The target was large ribosomal subunit protein uL4 from Dinoroseobacter shibae.

Target sequence: MKLDVIKLDGEAAGSVELDEALFGLEPRADILHRVVRWQRNKAQAGTHKVKTRSEVSYSTKKIYRQKGTGGARHGARSAPIFRKGGIYKGPTPRSHAHDLPKKFRKLGLKHALSAKAKAGELVVIDMATSEGKTATLAKQIKNLGWKRALVIDGAQVDAGFAKAAANIDTLDVLPSMGANVYDILKRDTLVLTKAGVEALEARLK

Starting nanobody, numbered sequentially along the chain: QLQLVESGGGLVQAGGSMRLSCAASRNVYIYEVGWHRQAPGKQRELVAKIRLRSTDYADSVKGRFTISRDNTKNTVYLQMNSLKVEDTAVYYCAARLQVSDDTYWGQGTQVTVSS

Co-folded model of the target and the binder:
Amino acid sequence: MKLDVIKLDGEAAGSVELDEALFGLEPRADILHRVVRWQRNKAQAGTHKVKTRSEVSYSTKKIYRQKGTGGARHGARSAPIFRKGGIYKGPTPRSHAHDLPKKFRKLGLKHALSAKAKAGELVVIDMATSEGKTATLAKQIKNLGWKRALVIDGAQVDAGFAKAAANIDTLDVLPSMGANVYDILKRDTLVLTKAGVEALEARLK
Amino acid sequence: QLQLVESGGGLVQAGGSMRLSCAASRNVYIYEVGWHRQAPGKQRELVAKIRLRSTDYADSVKGRFTISRDNTKNTVYLQMNSLKVEDTAVYYCAARLQVSDDTYWGQGTQVTVSS
């Protein structure tokens, strides 16, 4: 599929041919949801510190409540087992159940790129460069009408662009290896440099 | 899906001016957005279109109509000056990606120019 390339100043900068295997898939929400959930769970796991407390007294707490019944009658024998929507089957192998194969992560990324392309939320720019002045970049972004944008560049991000973008809350920039489904879907506009297109195609073939 | 809503139509005297608005549900900078019109008993015709910074106009409106876009509001405008009775029509906003088969249409807004 062919898409126009623009400059940050809005001028036309030719066109690019996008690989339909990466940008032309019919987006599948189930694939995207699985990858997003995996990403969020992985981030969460890194921040949780589980401390075992002797207050395994959850059962004691419940027993304490149940005891309040002097109403022996109906709490009836089956009730204790029944007390729970809290009947829980043993521990799940969480770490293994939530790991996604690399091939599936790549598939998720292809679907995310395709979703942005199909929705008309994909823009290709020739270069993401700046002299580091936030005000200049912010004006360019405003003139282009990008609200919440993610820029994905090639192997490296221009230092001036990264410096300018750092002070713009609605703009983020990643190198091609940082591209991920969650960030792509979270932003209103996905912006790829030409170098970013080439790097993603190499990464996802 | 992209949704387009036109507004700004109504009754105006010949020689008058009117501005139509096409509000899009998302940014349309990379879309080709056009205004079309259909007069009673006639076929729908392109009036003006805009893509990136490029504009194009039908000969019948050139010099009188101006198409423009405000990306911050996701809105495309048609400024219509020196209106003539023959400009009376239902005006439609349409948008298409360069390589897409899909064209998105608004519901239309009536413009009536009285003598």
């Amino acid at each position: 599929m062919k898409l126009d390339v623009i400059k940050l100043d809005g001028e036309a900068a030719g066109s690019v041919e996008l690989d339909e295997a990466l940008f032309g898939l019919e987006p599948r929400a189930d694939i995207l949801h699985r990858v997003v959930r995996w990403q969020r769970n992985k981030a969460q796991a890194g921040t949780h510190k589980v401390k075992t407390r002797s207050e395994v007294s959850y059962s004691t707490k419940k027993i304490y409540r149940q005891k309040g019944t002097g109403g022996a009658r109906h709490g009836a024998r089956s009730a204790p087992i029944f007390r729970k929507g809290g009947i829980y089957k043993g521990p799940t192998p969480r770490s293994h159940a939530h790991d996604l194969p690399k091939k599936f992560r790549k598939l998720g990324l292809k679907h995310a790129l395709s979703a942005k392309a199909k929705a008309g939320e994909l823009v290709v720019i020739d270069m993401a460069t700046s002299e580091g002045k936030t005000a200049t970049l912010a004006k360019q972004i405003k003139n282009l009408g990008w609200k919440r944008a993610l820029v994905i560049d090639g192997a490296q991000v221009d230092a001036g662009f990264a410096k300018a973008a750092a002070n713009i809350d609605t703009l983020d920039v990643l190198p091609s290896m940082g591209a991920n489904v969650y960030d792509i879907l979270k932003r209103d506009t996905l912006v790829l440099t030409k170098a970013g297109v080439e790097a993603l195609e190499a990464r996802l073939k | 899906q992209l949704q387009l809503v036109e507004s700004g139509g109504g009754l105006v005297q010949a020689g008058g001016s009117m501005r139509l608005s096409c509000a899009a549900s998302r940014n349309v900078y990379i879309y080709e957005v056009g205004w079309h019109r259909q007069a009673p008993g006639k076929q729908r015709e392109l009036v003006a279109k805009i893509r990136l910074r490029s504009t194009d106009y039908a000969d019948s409106v050139k010099g009188r109509f101006t198409i423009s876009r405000d990306n911050t509001k996701n809105t495309v405008y048609l400024q219509m000056n020196s209106l003539k009775v023959e400009d009376t029509a239902v005006y439609y906003c349409a948008a298409r990606l360069q390589v897409s088969d899909d064209t998105y249409w608004g519901q239309g807004t009536q413009v009536t120019v009285s003598s």

All structures and binding outcomes described here were predicted computationally, and none was measured.

## Variant 1: Arg96Glu and Ser100Tyr

The starting nanobody served as the template, and neither of these CDR3 residues had lasting contact with the target. The variant scored far below it and had no reliable pose. Lost contacts could not explain this, although charge reversal or added bulk may have disturbed the loop.

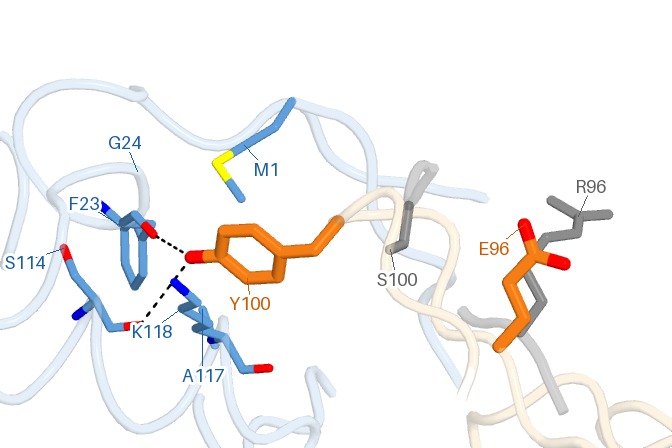
Arg96Glu and Ser100Tyr with target Met1, Ala117 and Lys118, showing old side chains in gray, new ones in orange and target residues in blue. Dashes in these pictures mark polar contacts in a single prediction; the text counts only contacts that most of the models share.

## Variant 2: Asn27Met

Asn27 in CDR1 hydrogen-bonded to the backbone of target Leu144 and Gly145. Its replacement was predicted to be harmless, but was not kept. Methionine lay against target Val123, so nonpolar packing may have offset the lost hydrogen bonds.

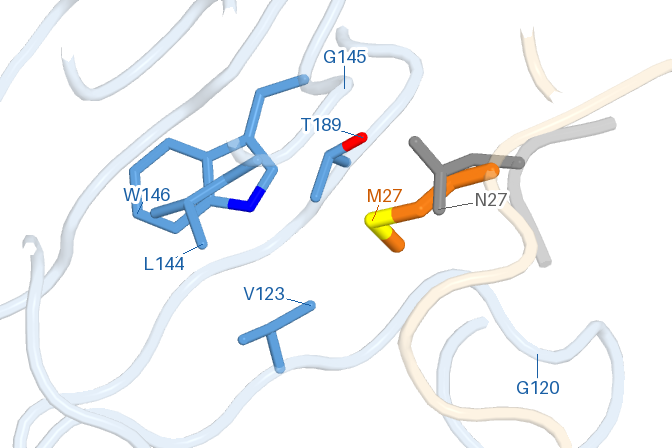
Asn27Met with target Val123, Leu144 and Gly145.

## Variant 3: Arg26Tyr and Asn27Gln

Arg26 in CDR1 touched target Ala119, hydrogen-bonded to its backbone and formed a salt bridge with target Glu121. Binder Asn27 bonded to the target backbone at Leu144 and Gly145. Replacing both was predicted to impair binding severely. No dependable pose emerged, possibly because adjacent polar anchors changed together.

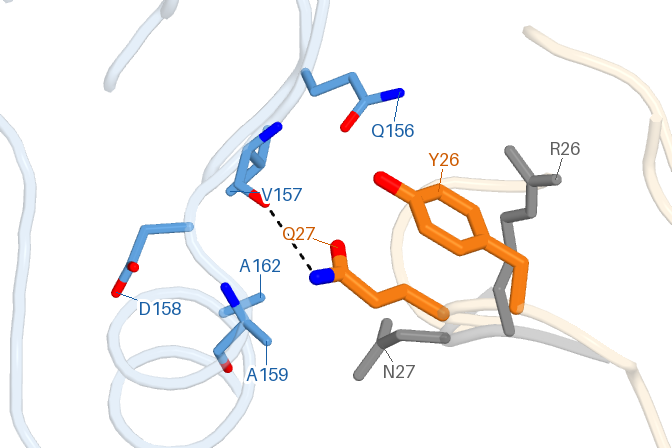
Arg26Tyr and Asn27Gln with target Gln156 and Asp158, the template overlaid on the variant's pose.

## Variant 4: Leu97Asn and Gln98Lys

In CDR3, Leu97 rested on target Gly120, while Gln98 only grazed target Leu3 and Asp4. The variant scored about level with the template and was set aside. Asn97 hydrogen-bonded to the backbone of target Lys118, perhaps compensating for lost packing, and Lys98 found no regular partner.

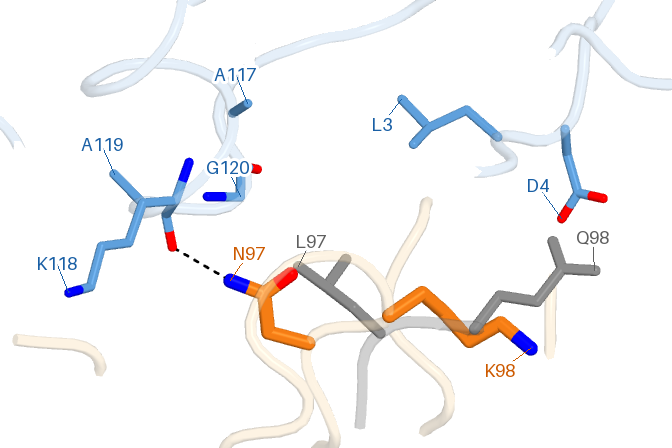
Leu97Asn and Gln98Lys with target Leu3, Asp4, Lys118 and Gly120.

## Variant 5: Arg26Trp and Val99Gln

Binder Arg26 engaged target Ala119 and Glu121, whereas Val99 in CDR3 merely brushed target Lys2. The pair of replacements was computed to be highly unfavorable, leaving the binder's placement uncertain. Losing arginine was a plausible cause, but the two effects were not separated.

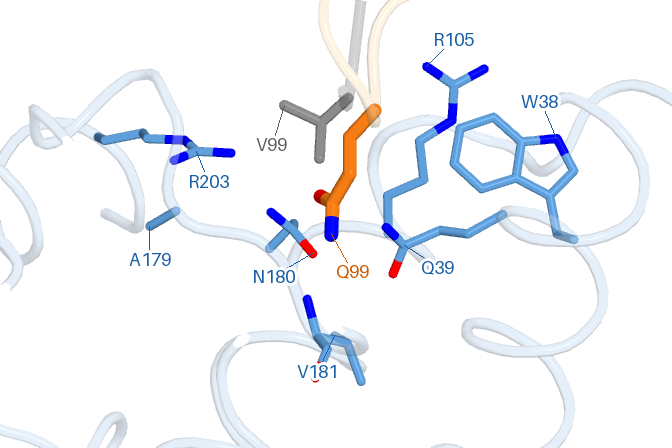
Val99Gln with target Trp38, Arg105 and Asn180, the template overlaid on the variant's pose.

## Variant 6: Asn27Ser and Val99Glu

These replacements shortened Asn27, the partner of target Leu144 and Gly145, and put an acid in place of Val99, near target Lys2. The modelled interaction got much weaker, with no trustworthy pose. Serine may have lacked the reach for the backbone bonds, or glutamate may have fitted poorly.

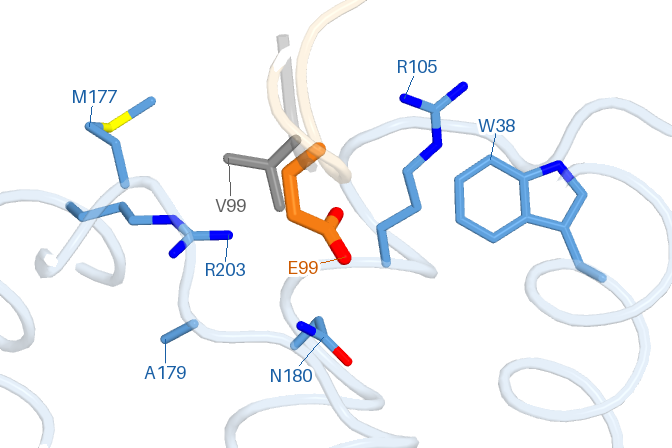
Val99Glu with target Trp38, Arg105 and Arg203, the template overlaid on the variant's pose.

## Variant 7: Arg51Tyr and Leu52Asn

In CDR2, Arg51 formed a salt bridge with target Asp4, and Leu52 sat against target Asp4 and Ile6. This variant scored far below the template and could not be placed reliably. Removing a charge pair together with its neighboring nonpolar contact probably cost too much.

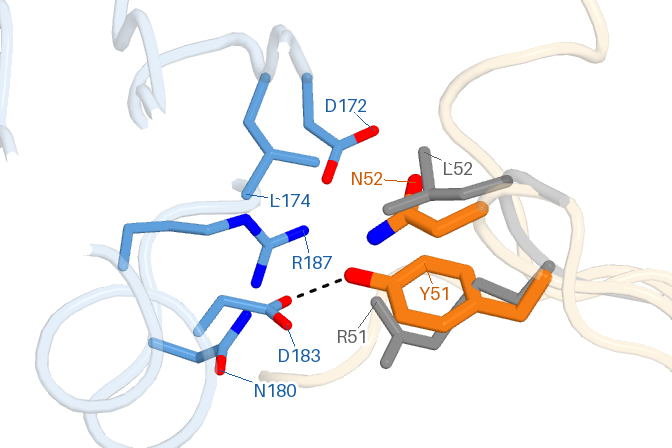
Arg51Tyr and Leu52Asn with target Asp172, Leu174 and Asp183, the template overlaid on the variant's pose.

## Variant 8: Arg26Ser

Binder Arg26, the partner of target Ala119 and Glu121, was replaced alone. Serine was predicted to be harmful, and the pose was unresolved. Such a short side chain presumably could not match arginine's reach toward the target.

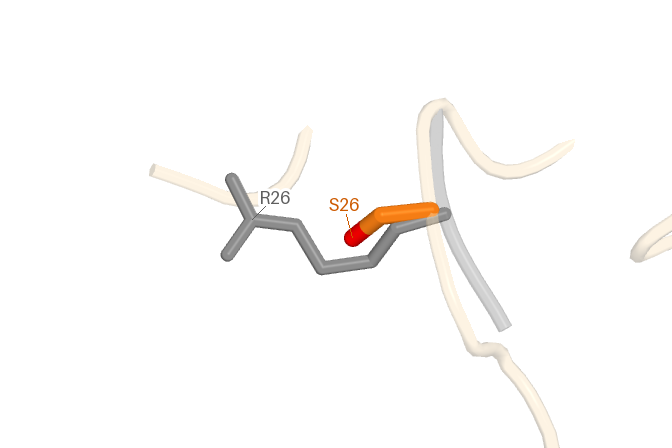
Arg26Ser, the template overlaid on the variant's pose, with no target residue near enough to draw.

## Variant 9: Arg26Tyr

A large aromatic residue took arginine's place beside target Ala119 and Glu121. The modelled interaction got weaker, again without a credible pose, and the starting nanobody remained the template. Taken with serine, this suggested that the site favored arginine's flexible, charged hydrogen-bond donor over bulk alone.

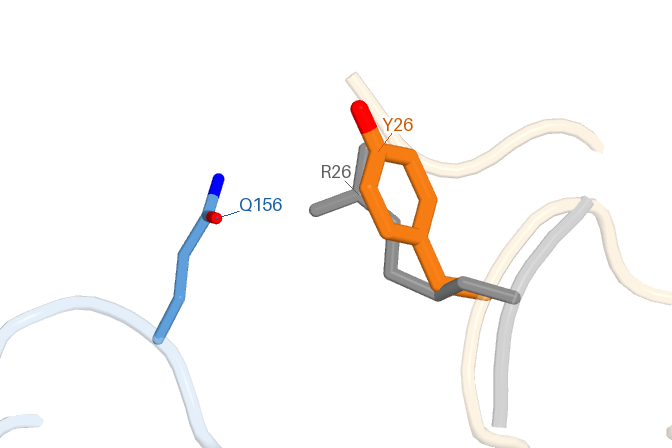
Arg26Tyr with target Gln156, the template overlaid on the variant's pose.

## Variant 10: Tyr29Phe

Tyr29 in CDR1 lay against target Ile6 and Leu144 and hydrogen-bonded to the backbone of target Gly10. Removing its hydroxyl was predicted to improve binding, and this variant became the template.

Phe29 kept both nonpolar contacts. Binder Gln98 gained packing with target Leu3 and a hydrogen bond to target Asp4. The hydroxyl's bond may not have repaid the cost of shedding water at this hydrophobic patch.

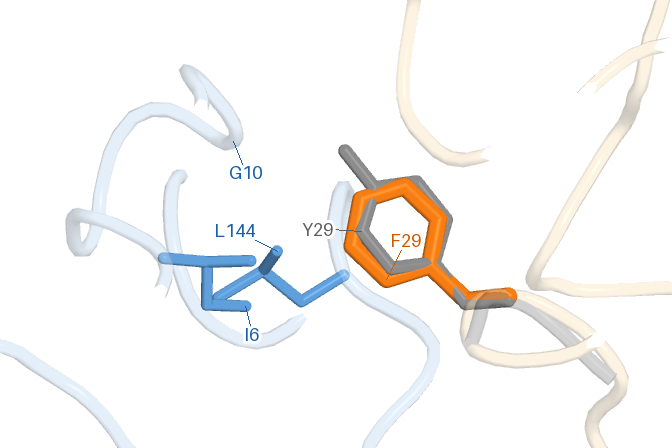
Tyr29Phe with target Ile6, Gly10 and Leu144.

## Variant 11: Leu97Phe and Val99Lys

In the new template, Leu97 touched target Gly120 and Val99 touched target Met1. The replacements were computed to be roughly neutral and were not adopted. Phe97 reached target Leu3 as well as Gly120, while Lys99 made no persistent contact, so gain and loss may have cancelled.

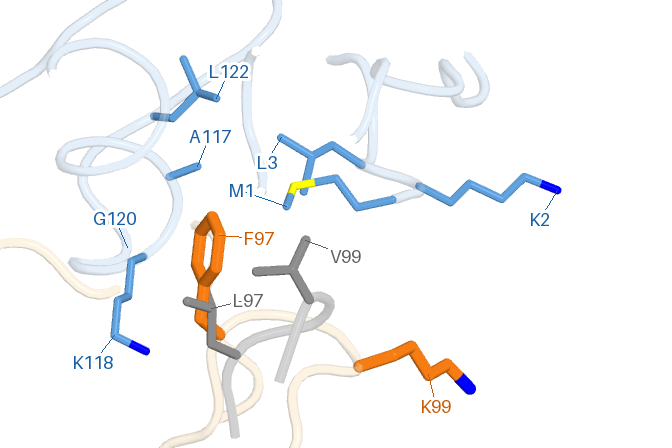
Leu97Phe and Val99Lys with target Met1, Leu3 and Gly120.

## Variant 12: Phe29Leu and Arg53Lys

Binder Phe29 covered target Ile6 and Leu144. Arg53 in CDR2 hydrogen-bonded to the target backbone at Asp9 and Gly10, lay along Gly10 and Glu11, and formed a salt bridge with the latter. The variant scored far above the template and took its place.

Leu29 still touched target Ile6, and Lys53 kept the salt bridge without the backbone bonds. Binder Tyr31, Leu52 and Val99 gained packing with target Gly120, Ala12 and Leu3, respectively. Smaller side chains may have let the loops settle closer, although neither replacement could be credited alone.

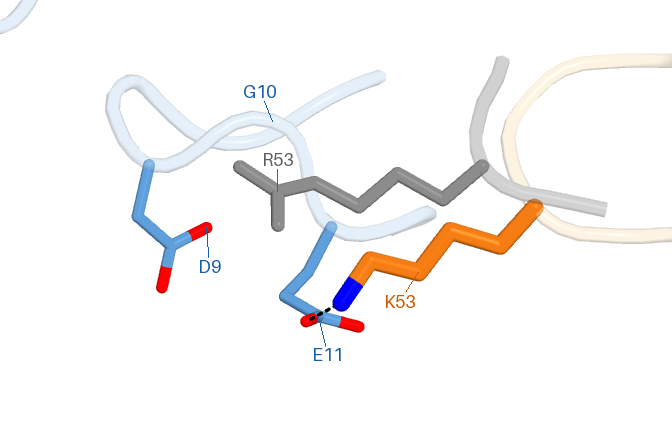
Arg53Lys with target Asp9, Gly10 and Glu11.

## Variant 13: Lys53His and Gln98Asn

Binder Lys53 paired with target Glu11. Gln98 lay against target Leu3 and Asp4, hydrogen-bonding to the latter's backbone and side chain. The double replacement was predicted to be very harmful and gave no reliable pose. Histidine, being mostly uncharged, probably could not sustain the salt bridge, and asparagine may have been too short.

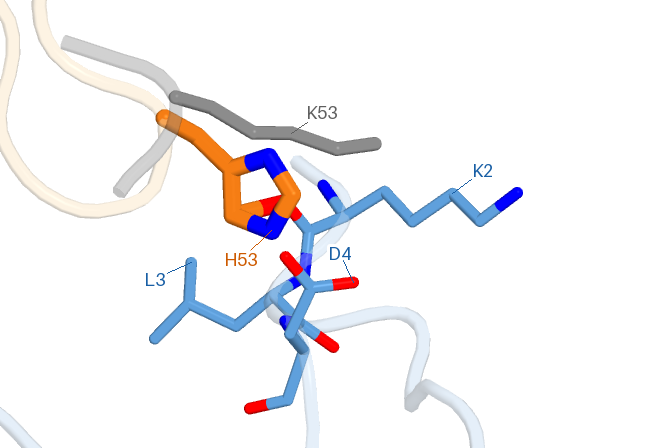
Lys53His with target Lys2, Leu3 and Asp4, the template overlaid on the variant's pose.

## Variant 14: Leu97Asn and Ser100Thr

Binder Leu97 now contacted target Lys118 and Gly120, while Ser100 had no consistent partner. The modelled interaction hardly changed, so the template was retained. Asn97 hydrogen-bonded to the backbone of target Ala117 and Lys118, and Thr100 leaned on that lysine. These gains may have been offset by the loss of binder Arg26's salt bridge and of packing by framework Asn71 and Thr72.

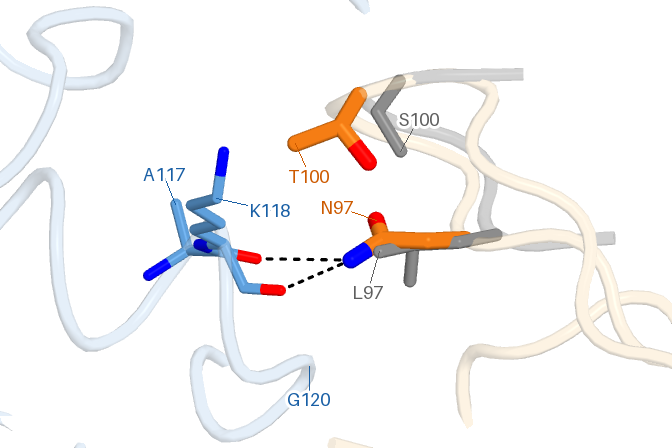
Leu97Asn and Ser100Thr with target Ala117, Lys118 and Gly120.

## Variant 15: Tyr31Phe and Ser100Thr

Tyr31 in CDR1 rested on target Gly120, and binder Ser100 still lacked a steady partner. This combination was computed to be favorable and was carried forward.

Phe31 stayed on target Gly120, and Thr100 met target Lys118. Binder Gln98 gained contact with target Lys2 but kept only its backbone bond to target Asp4, and binder Arg26 lost its salt bridge. A less polar ring and an extra methyl group may have improved packing, but their contributions were not isolated.

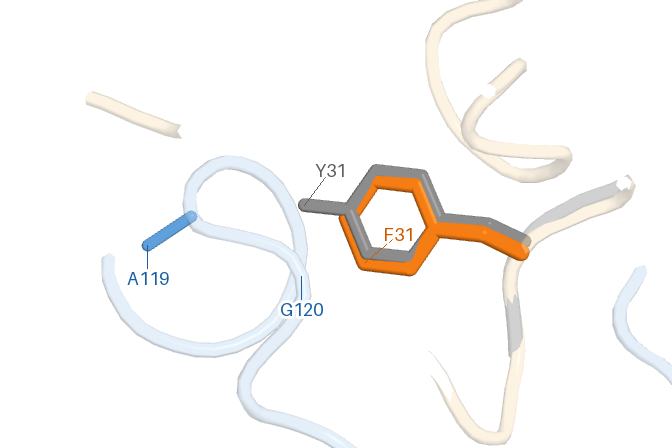
Tyr31Phe with target Ala119 and Gly120.

## The resulting design

Variant 15 was the best overall, carrying Tyr29Leu, Tyr31Phe, Arg53Lys and Ser100Thr. It scored far above the starting nanobody, and its interface was predicted with confidence.

Final sequence: QLQLVESGGGLVQAGGSMRLSCAASRNVLIFEVGWHRQAPGKQRELVAKIRLKSTDYADSVKGRFTISRDNTKNTVYLQMNSLKVEDTAVYYCAARLQVTDDTYWGQGTQVTVSS

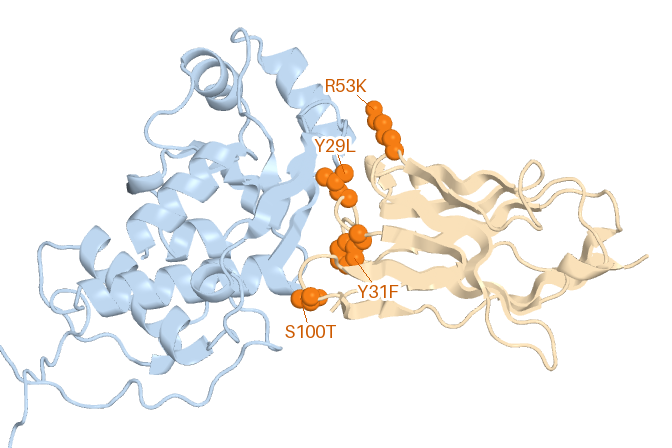
The final complex, with the target in pale blue, the binder in pale orange and side chains differing from the start as orange spheres.

## What the predictions favored

In CDR1, the predictions favored Arg26 bonding to the target backbone at Ala119 and Gly120, while its salt bridge appeared dispensable. They also favored nonpolar side chains: Leu29 against target Ile6, Leu144 and Trp146, with Ile30 and Phe31 over target Gly120.

In CDR2, the preferred arrangement had positive Arg51 and Lys53 facing target Asp4 and Glu11, with hydrophobic Leu52 between them. In CDR3, Gln98 reached the backbone of target Asp4, Val99 met target Met1 and Leu3, and Thr100 met target Lys118. Binder position 97 accepted polar or aromatic residues, and position 27 tolerated methionine.

The predictions argued against serine or aromatic residues at binder position 26 and a tyrosine hydroxyl at 29. With less certainty, because these replacements came in pairs, they also disfavored removing the positive charge at 51 or 53 and placing glutamate at 96 or 99.